# Varying a minibinder against ribosomal protein uL5

The target was large ribosomal subunit protein uL5 from Solidesulfovibrio magneticus.

Target sequence: MTRLEQIYAEKVAPELKKEFGYTSSMQIPRLSFVSLNMGLGEASNNNKLIEEAVVELTAIAGQKAVITRARKSIAAFKLREGMPVGCRVTLRRDRMWDYLDKLMNFALPRVRDFRGVPDRGFDGRGNFTLGIREHSIFPEINVDRVEHVKGMNVTIVTTATADKEGKMLLDLLGMPFKK

Starting binder sequence: DDPGDRLITREEYIVGLKELVEQLSPVTRPHVESRIRQARANPEKKYYYYSEFIALVILAQQLEDDQ

A model of the two together, with the target as the first chain:
Amino acid sequence: MTRLEQIYAEKVAPELKKEFGYTSSMQIPRLSFVSLNMGLGEASNNNKLIEEAVVELTAIAGQKAVITRARKSIAAFKLREGMPVGCRVTLRRDRMWDYLDKLMNFALPRVRDFRGVPDRGFDGRGNFTLGIREHSIFPEINVDRVEHVKGMNVTIVTTATADKEGKMLLDLLGMPFKK
Amino acid sequence: DDPGDRLITREEYIVGLKELVEQLSPVTRPHVESRIRQARANPEKKYYYYSEFIALVILAQQLEDDQ
Repeated sequence: MTRLEQIYAEKVAPELKKEFGYTSSMQIPRLSFVSLNMGLGEASNNNKLIEEAVVELTAIAGQKAVITRARKSIAAFKLREGMPVGCRVTLRRDRMWDYLDKLMNFALPRVRDFRGVPDRGFDGRGNFTLGIREHSIFPEINVDRVEHVKGMNVTIVTTATADKEGKMLLDLLGMPFKK
Repeated sequence: DDPGDRLITREEYIVGLKELVEQLSPVTRPHVESRIRQARANPEKKYYYYSEFIALVILAQQLEDDQ
């Protein structure tokens, strides 16, 4: 059992049950998975940039990332079906827990002028998305070899039914939200 | 400062997200619909990066595949 998963089982889950008055252990919010992606925008026409993003996201995630292509056209933009748009990876179980531990305790503290994570990334159903403007906050990225600084999105999917529950789950796990 | 990353208006962002929602299953739609509600609730943010919109396209596809 990873460090963070042990903390969840021993401390976070009991505290959530106490705070929200759950009657069944199945009601207690859990992490389902973490979705990582790099959206490259119009720069995705550059095959070198796409390949670089795949390598870098794979290093950050500890799991092979894949190129993502638009499934259907979006008429509002020049986004056509089949066009490469970025890369993605989904983390579950131990890889998810290890990544979150790294994110909260090693990567986020390296953000320039870090003042906490804003809590506005919740979707109304207890899931949270965090945008990272500079992927170089992760130790796997060698800034001396980076040709392009890339943004990435981290989405934490939970079993929570409300944002208040999701926020307390992540807060207790160590997400450094703004006070 | 990101090559190929342009700004789009809040209205363009919302229109694009509405179009994306139409492609999604009922399980995935709320993840994108919440972003539409957030954009409507914050008229002071007049612009979004196109890469922010693309990240949501990718996320929606991830969630469809992972359901």

All structures and binding effects described here were computed, not measured.

## Step 1: L to M at position 59

In the binder's third helix, L59 rested against target T155. The M variant was predicted to bind about as well as the starting design, which remained the working design. M59 also met T155, so one hydrophobic side chain probably just stood in for another.

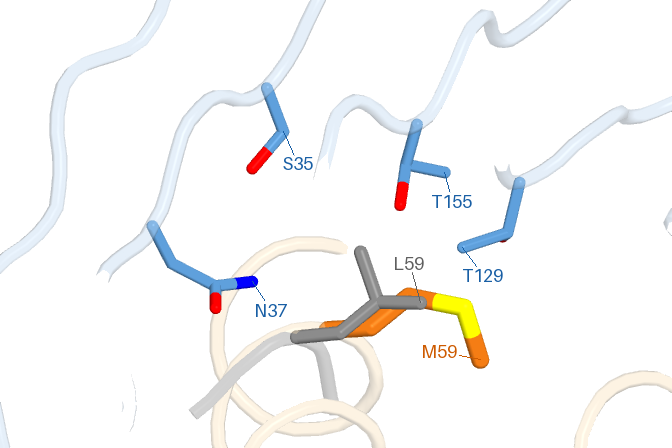
L to M at position 59 with target S35, N37, T129 and T155, showing the old side chain in gray, the new in orange and target residues in blue. Each close-up shows one of several predicted models, with close polar atoms joined by dashes; a bond that most other predictions lack is treated as absent in the text.

## Step 2: R to E at position 6, H to Y at 31, Y to S at 49

Binder loop residue R6 formed a salt bridge with target E42, second-helix H31 hydrogen-bonded to target D123, and second-strand Y49 touched target R133. The computed call was that binding went slightly down, and the mutations were dropped. Y31 reached target N127, T155 and V157, but E6 and S49 had no lasting partners. Those losses may have outweighed the ring's gains.

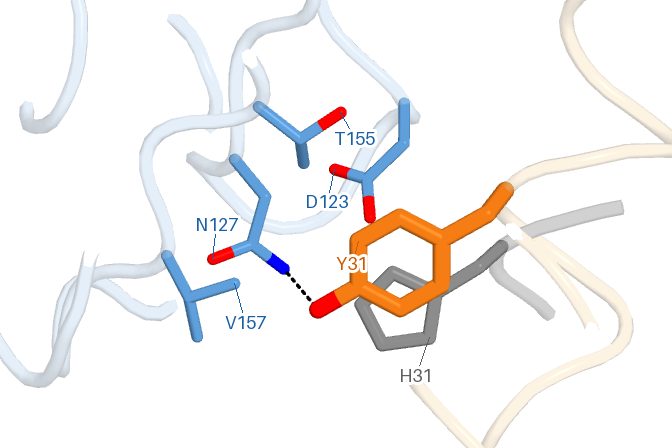
H to Y at position 31, with target D123, N127, T155 and V157.

## Step 3: Q to V at position 23, H to Y at 31, Y to E at 47

First-helix Q23 touched target K72 and hydrogen-bonded to the target's S73 backbone. Binder H31 bonded to target D123, while second-strand Y47 had no consistent partner. With these mutations, predicted binding was essentially unaffected, and none was kept. V23 retained only the K72 contact, and Y31 bonded to target N127, perhaps a roughly even trade.

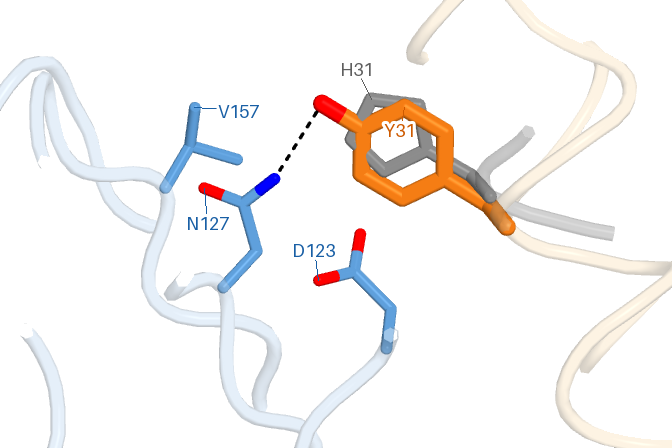
H to Y at position 31, with target D123, N127 and V157.

## Step 4: Q to V at position 23, R to K at 35, Q to D at 62

Binder Q23 met target K72 and S73, second-helix R35 hydrogen-bonded to target T129, and third-helix Q62 bonded to target N37 and touched R88. In the model, the combination seemed to hurt, and it was discarded. D62 gained a salt bridge to target R88 and bonds to S35 and T90, but the bonds to S73, T129 and N37 disappeared. Any of the mutations could have contributed.

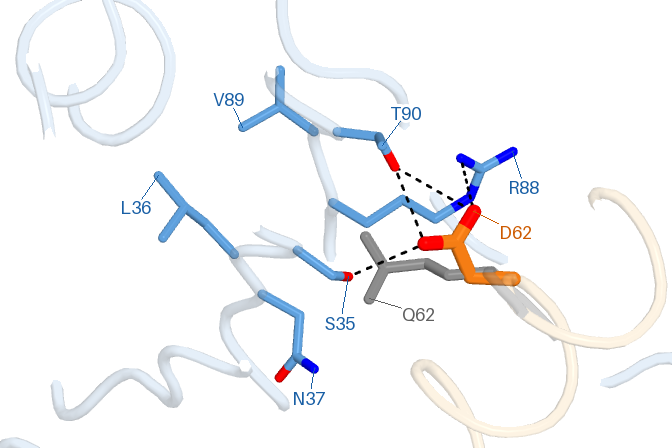
Q to D at position 62, with target S35, L36, N37, R88, V89 and T90.

## Step 5: Y to L at position 50

Third-helix Y50 lay against target G41, E42 and F77. The mutation was evaluated, the prediction was neutral, and Y stayed. L50 lost G41 but still reached E42 and F77, suggesting that an aliphatic side chain could do much of the ring's work.

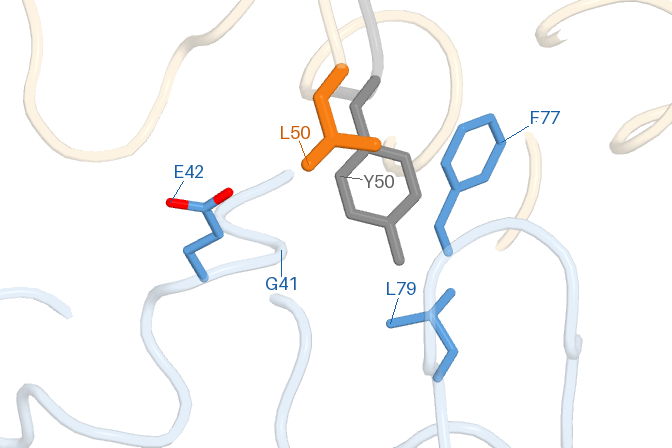
Y to L at position 50, with target G41, E42, F77 and L79.

## Step 6: E to F at position 19, Q to D at 38, D to Q at 66

First-helix E19 touched target I74 and hydrogen-bonded to the backbone of A75 and A76. Second-helix Q38 bonded to the target's F122 backbone, and third-helix D66 engaged target T90 and R92. The model suggested little effect on recognition, so the working design stood. F19 touched target I74, D38 met target R120, and Q66 touched target F33 and bonded to R92. New packing may have offset the lost polar interactions.

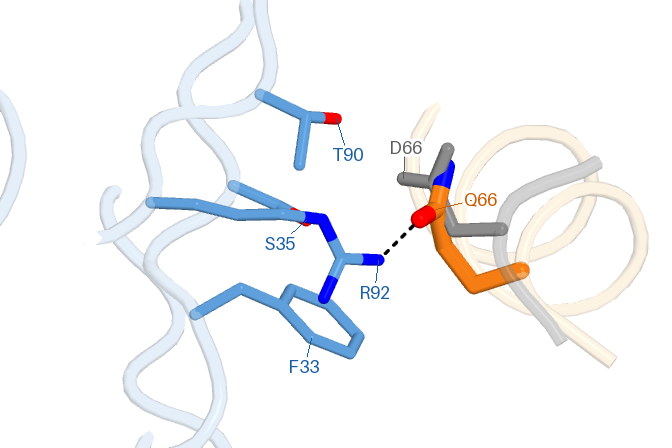
D to Q at position 66, with target F33, S35, T90 and R92.

## Step 7: I to N at position 54

Third-helix I54 sat against target G39 and V85. The N variant was expected to bind more tightly, and it became the working design. N54 kept V85 and hydrogen-bonded to the backbone of target L40, a residue that binder S51 now also touched. The bond may have helped, as may removing isoleucine, whose branch near the backbone can fit awkwardly in tight spaces.

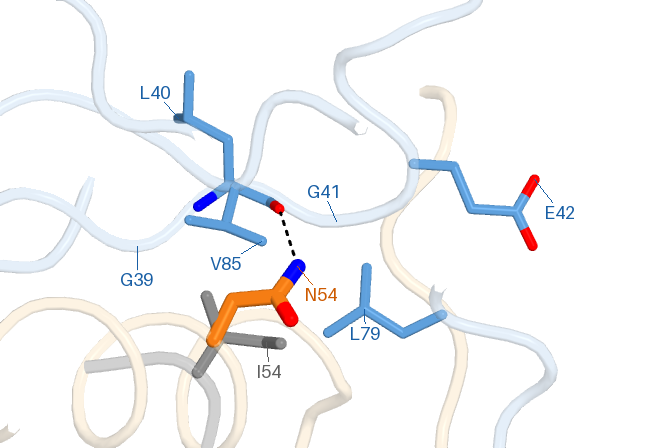
I to N at position 54, with target G39, L40, G41, E42, L79 and V85.

## Step 8: I to Y at position 8, E to L at 19, V to Y at 27

First-strand I8 touched target F77, binder E19 met target I74 and bonded to the A75 backbone, and loop residue V27 grazed target R125. The call was that modelled binding dipped slightly, so the mutations were left out. Y8 kept F77 and Y27 engaged R125, but L19 retained only I74. Leucine's side chain cannot hydrogen-bond, a possible cost, although binder E12 also lost its contact with F77.

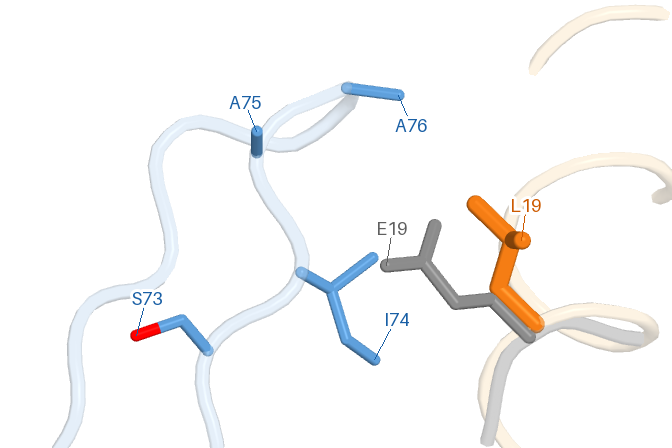
E to L at position 19, with target S73, I74, A75 and A76.

## Step 9: K to E at position 18, H to R at 31, A to S at 41

Binder H31 bonded to target D123 and touched N127, while K18 and A41, in the binder's first and second helices, made no lasting target contact. For this combination, predicted binding suffered, and it was rejected. R31 formed a salt bridge with D123 but left N127, and binder N54 lost its bond to target L40. The new charge pair apparently could not cover the combined costs.

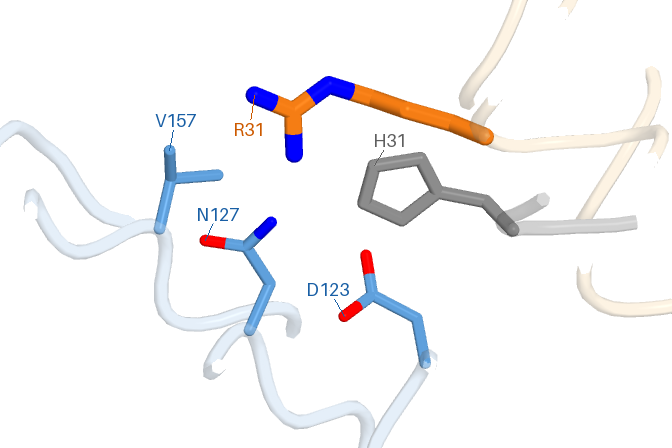
H to R at position 31, with target D123, N127 and V157.

## Step 10: Q to D at position 62

Binder Q62 now hydrogen-bonded to target N37 and the backbone of L36 and V89, while leaning on R88. The change seemed to hurt computed binding, so Q stayed. D62 again bonded to target S35 and T90 and formed a salt bridge with R88. Aspartate is shorter and lacks glutamine's hydrogen-bond donor, which probably explains why it could not hold the original network on these strands.

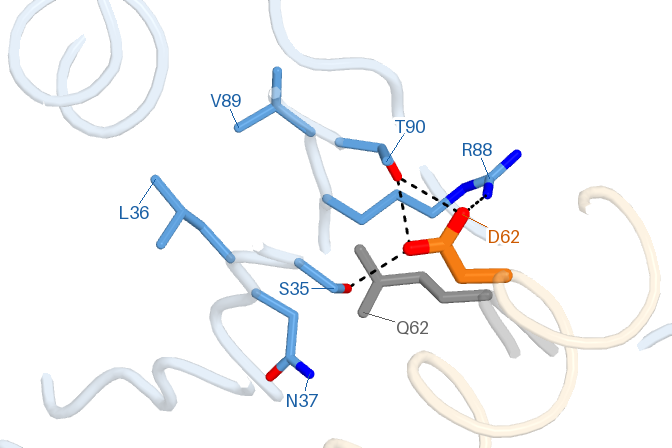
Q to D at position 62, with target S35, L36, N37, R88, V89 and T90.

## Step 11: N to M at position 54

Binder N54 bonded to the target's L40 backbone and touched V85. On evaluation, the prediction for M was unfavorable, and N was retained. M54 touched target G39, G41, L79 and V85 but gave up the bond. Its long, flexible chain may have fitted too poorly to repay that loss, despite reaching more neighbors.

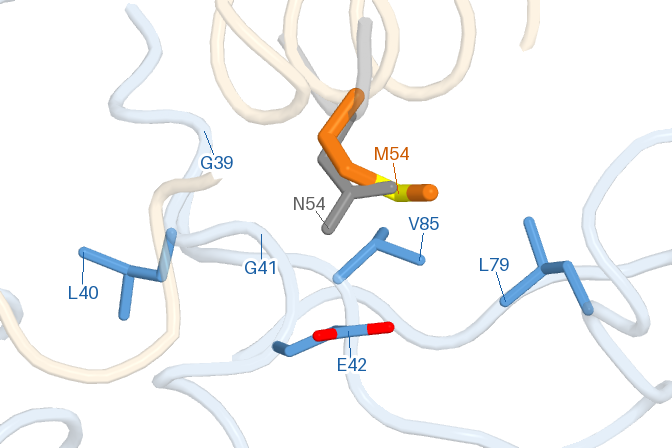
N to M at position 54, with target G39, L40, G41, E42, L79 and V85.

## Step 12: N to L at position 54

The comparison was again with N54, which engaged target L40 and V85. The model suggested that L enhanced recognition, and it entered the working design. L54 nestled against target G39, L40 and V85 without the backbone bond, so that bond was dispensable. Shape seemed to matter more than polarity: leucine and asparagine both branch one carbon farther out than isoleucine, whereas methionine is unbranched.

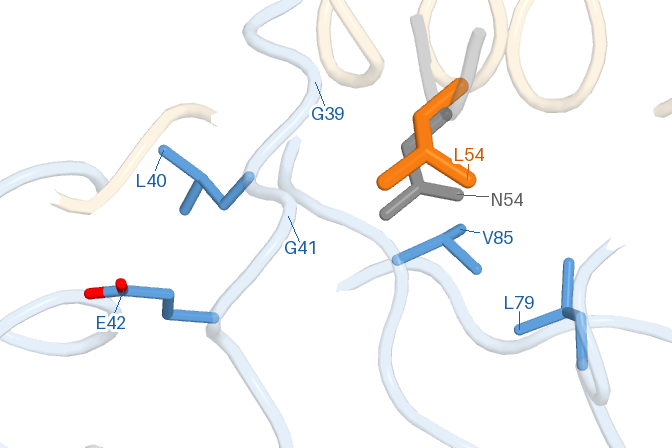
N to L at position 54, with target G39, L40, G41, E42, L79 and V85.

## Step 13: D to N at position 5, Q to E at 38, A to S at 55

Binder loop residue D5 brushed target E42, and binder Q38 bonded to the backbone of target R120 and F122. Third-helix A55 touched target N153 and bonded through its own backbone to target N37. The variant was predicted to bind slightly more tightly, and all three mutations were kept. N5 had no stable partner, E38 formed a salt bridge with R120, and the S55 hydroxyl added bonds to target N37 and the G39 backbone. Either the charge pair or the hydroxyl could have supplied the small gain.

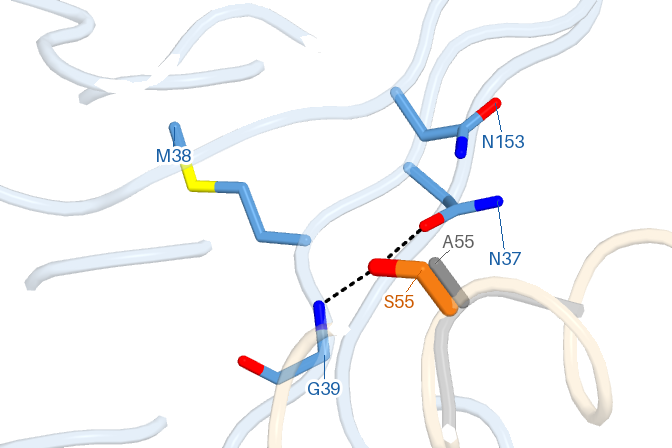
A to S at position 55, with target N37, M38, G39 and N153.

## Step 14: L to M at position 59

Binder L59 still rested against target T155. The call this time was that predicted binding went up, and M was carried forward. M59 kept T155, while nearby binder Q62 picked up contact with target S35 and bonds to L36 and N37. Binder S55 lost target G39 and N153. Since this mutation was neutral in step 1, its benefit probably depended on the intervening changes, perhaps through how the helix settled.

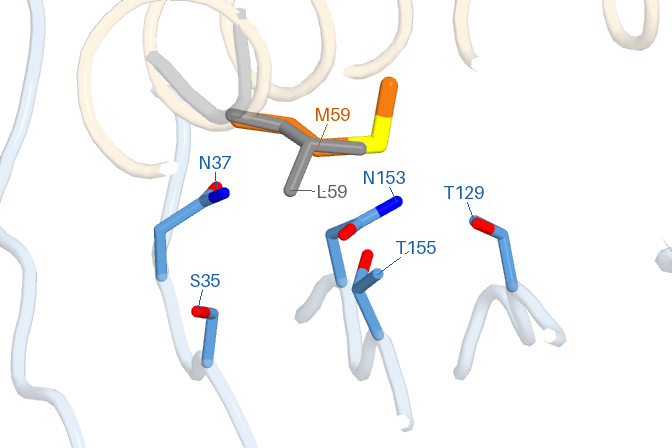
L to M at position 59, with target S35, N37, T129, N153 and T155.

## Step 15: P to D at position 3

In the binder's opening loop, P3 only skimmed target E42. With D there, computed binding was about unchanged, and P stayed. D3 touched target H148, but this loop's contacts had shifted from variant to variant, suggesting a mobile segment that contributed little.

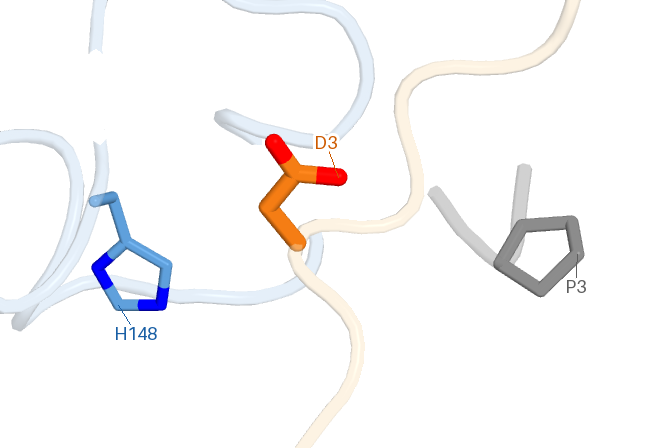
P to D at position 3, with target H148 and the old binder overlaid on the new pose.

## Step 16: R to E at position 6

By now, binder R6 made only glancing contact with target F77. The change seemed to do nothing appreciable in the model and was not adopted. E6 found no regular partner. With the earlier salt bridge to target E42 already gone, reversing the charge probably had little to disrupt.

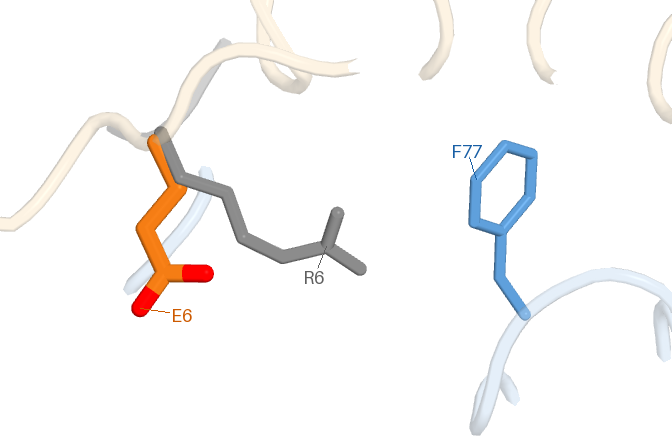
R to E at position 6, with target F77.

## Step 17: F to K at position 53

Third-helix F53 pressed against target I74 and F77. The mutation's predicted effect was unfavorable, and F was retained. K53 touched F77 and bonded to its backbone but lost I74, while binder I8 and E12 also lost F77. A charged, flexible chain likely could not hold this hydrophobic cluster together as the ring had.

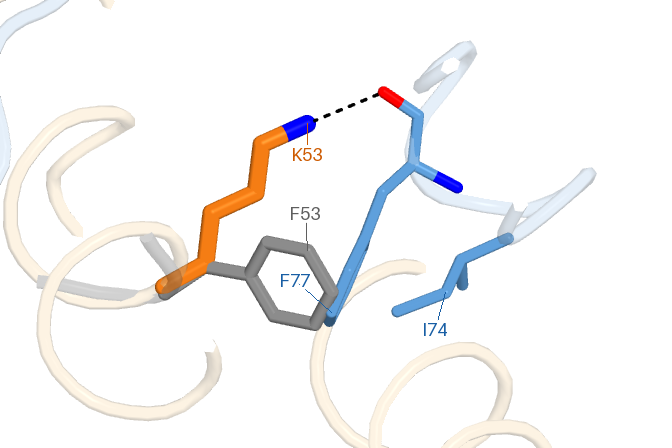
F to K at position 53, with target I74 and F77.

## The resulting design

The best design came from step 14 and was predicted to bind far better than the start, with a confidently modelled interface. It carried D to N at position 5, Q to E at 38, I to L at 54, A to S at 55 and L to M at 59.

Final sequence: DDPGNRLITREEYIVGLKELVEQLSPVTRPHVESRIREARANPEKKYYYYSEFLSLVIMAQQLEDDQ

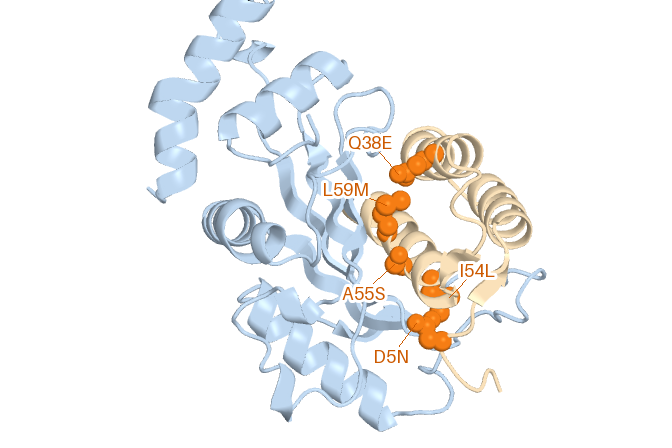
The final complex, with the target pale blue, the binder pale orange and side chains that differ from the start as orange spheres.

The predictions favored an interface carried by the binder's third helix. They preferred aromatic F53 against target I74 and F77, L54 beside target V85, and the Q62 amide bonding to target L36, N37 and V89. M59 beside target T155 helped only with the other mutations present. Binder I58 covered the target's strands, Q61 bonded to a target loop, and D65 paired with target R71 and R88, though none was varied.

Around that core, binder I8, E12, E19, L20 and Q23 held the target loop from K72 to F77. Acidic E38 near target R120 and small, polar S55 near target N37 were supported only as part of a group. Position 50 tolerated leucine, and the opening loop mattered little. The predictions argued against lysine at 53, methionine or isoleucine at 54, and aspartate at 62, even where a substitution offered a new salt bridge or broader contact.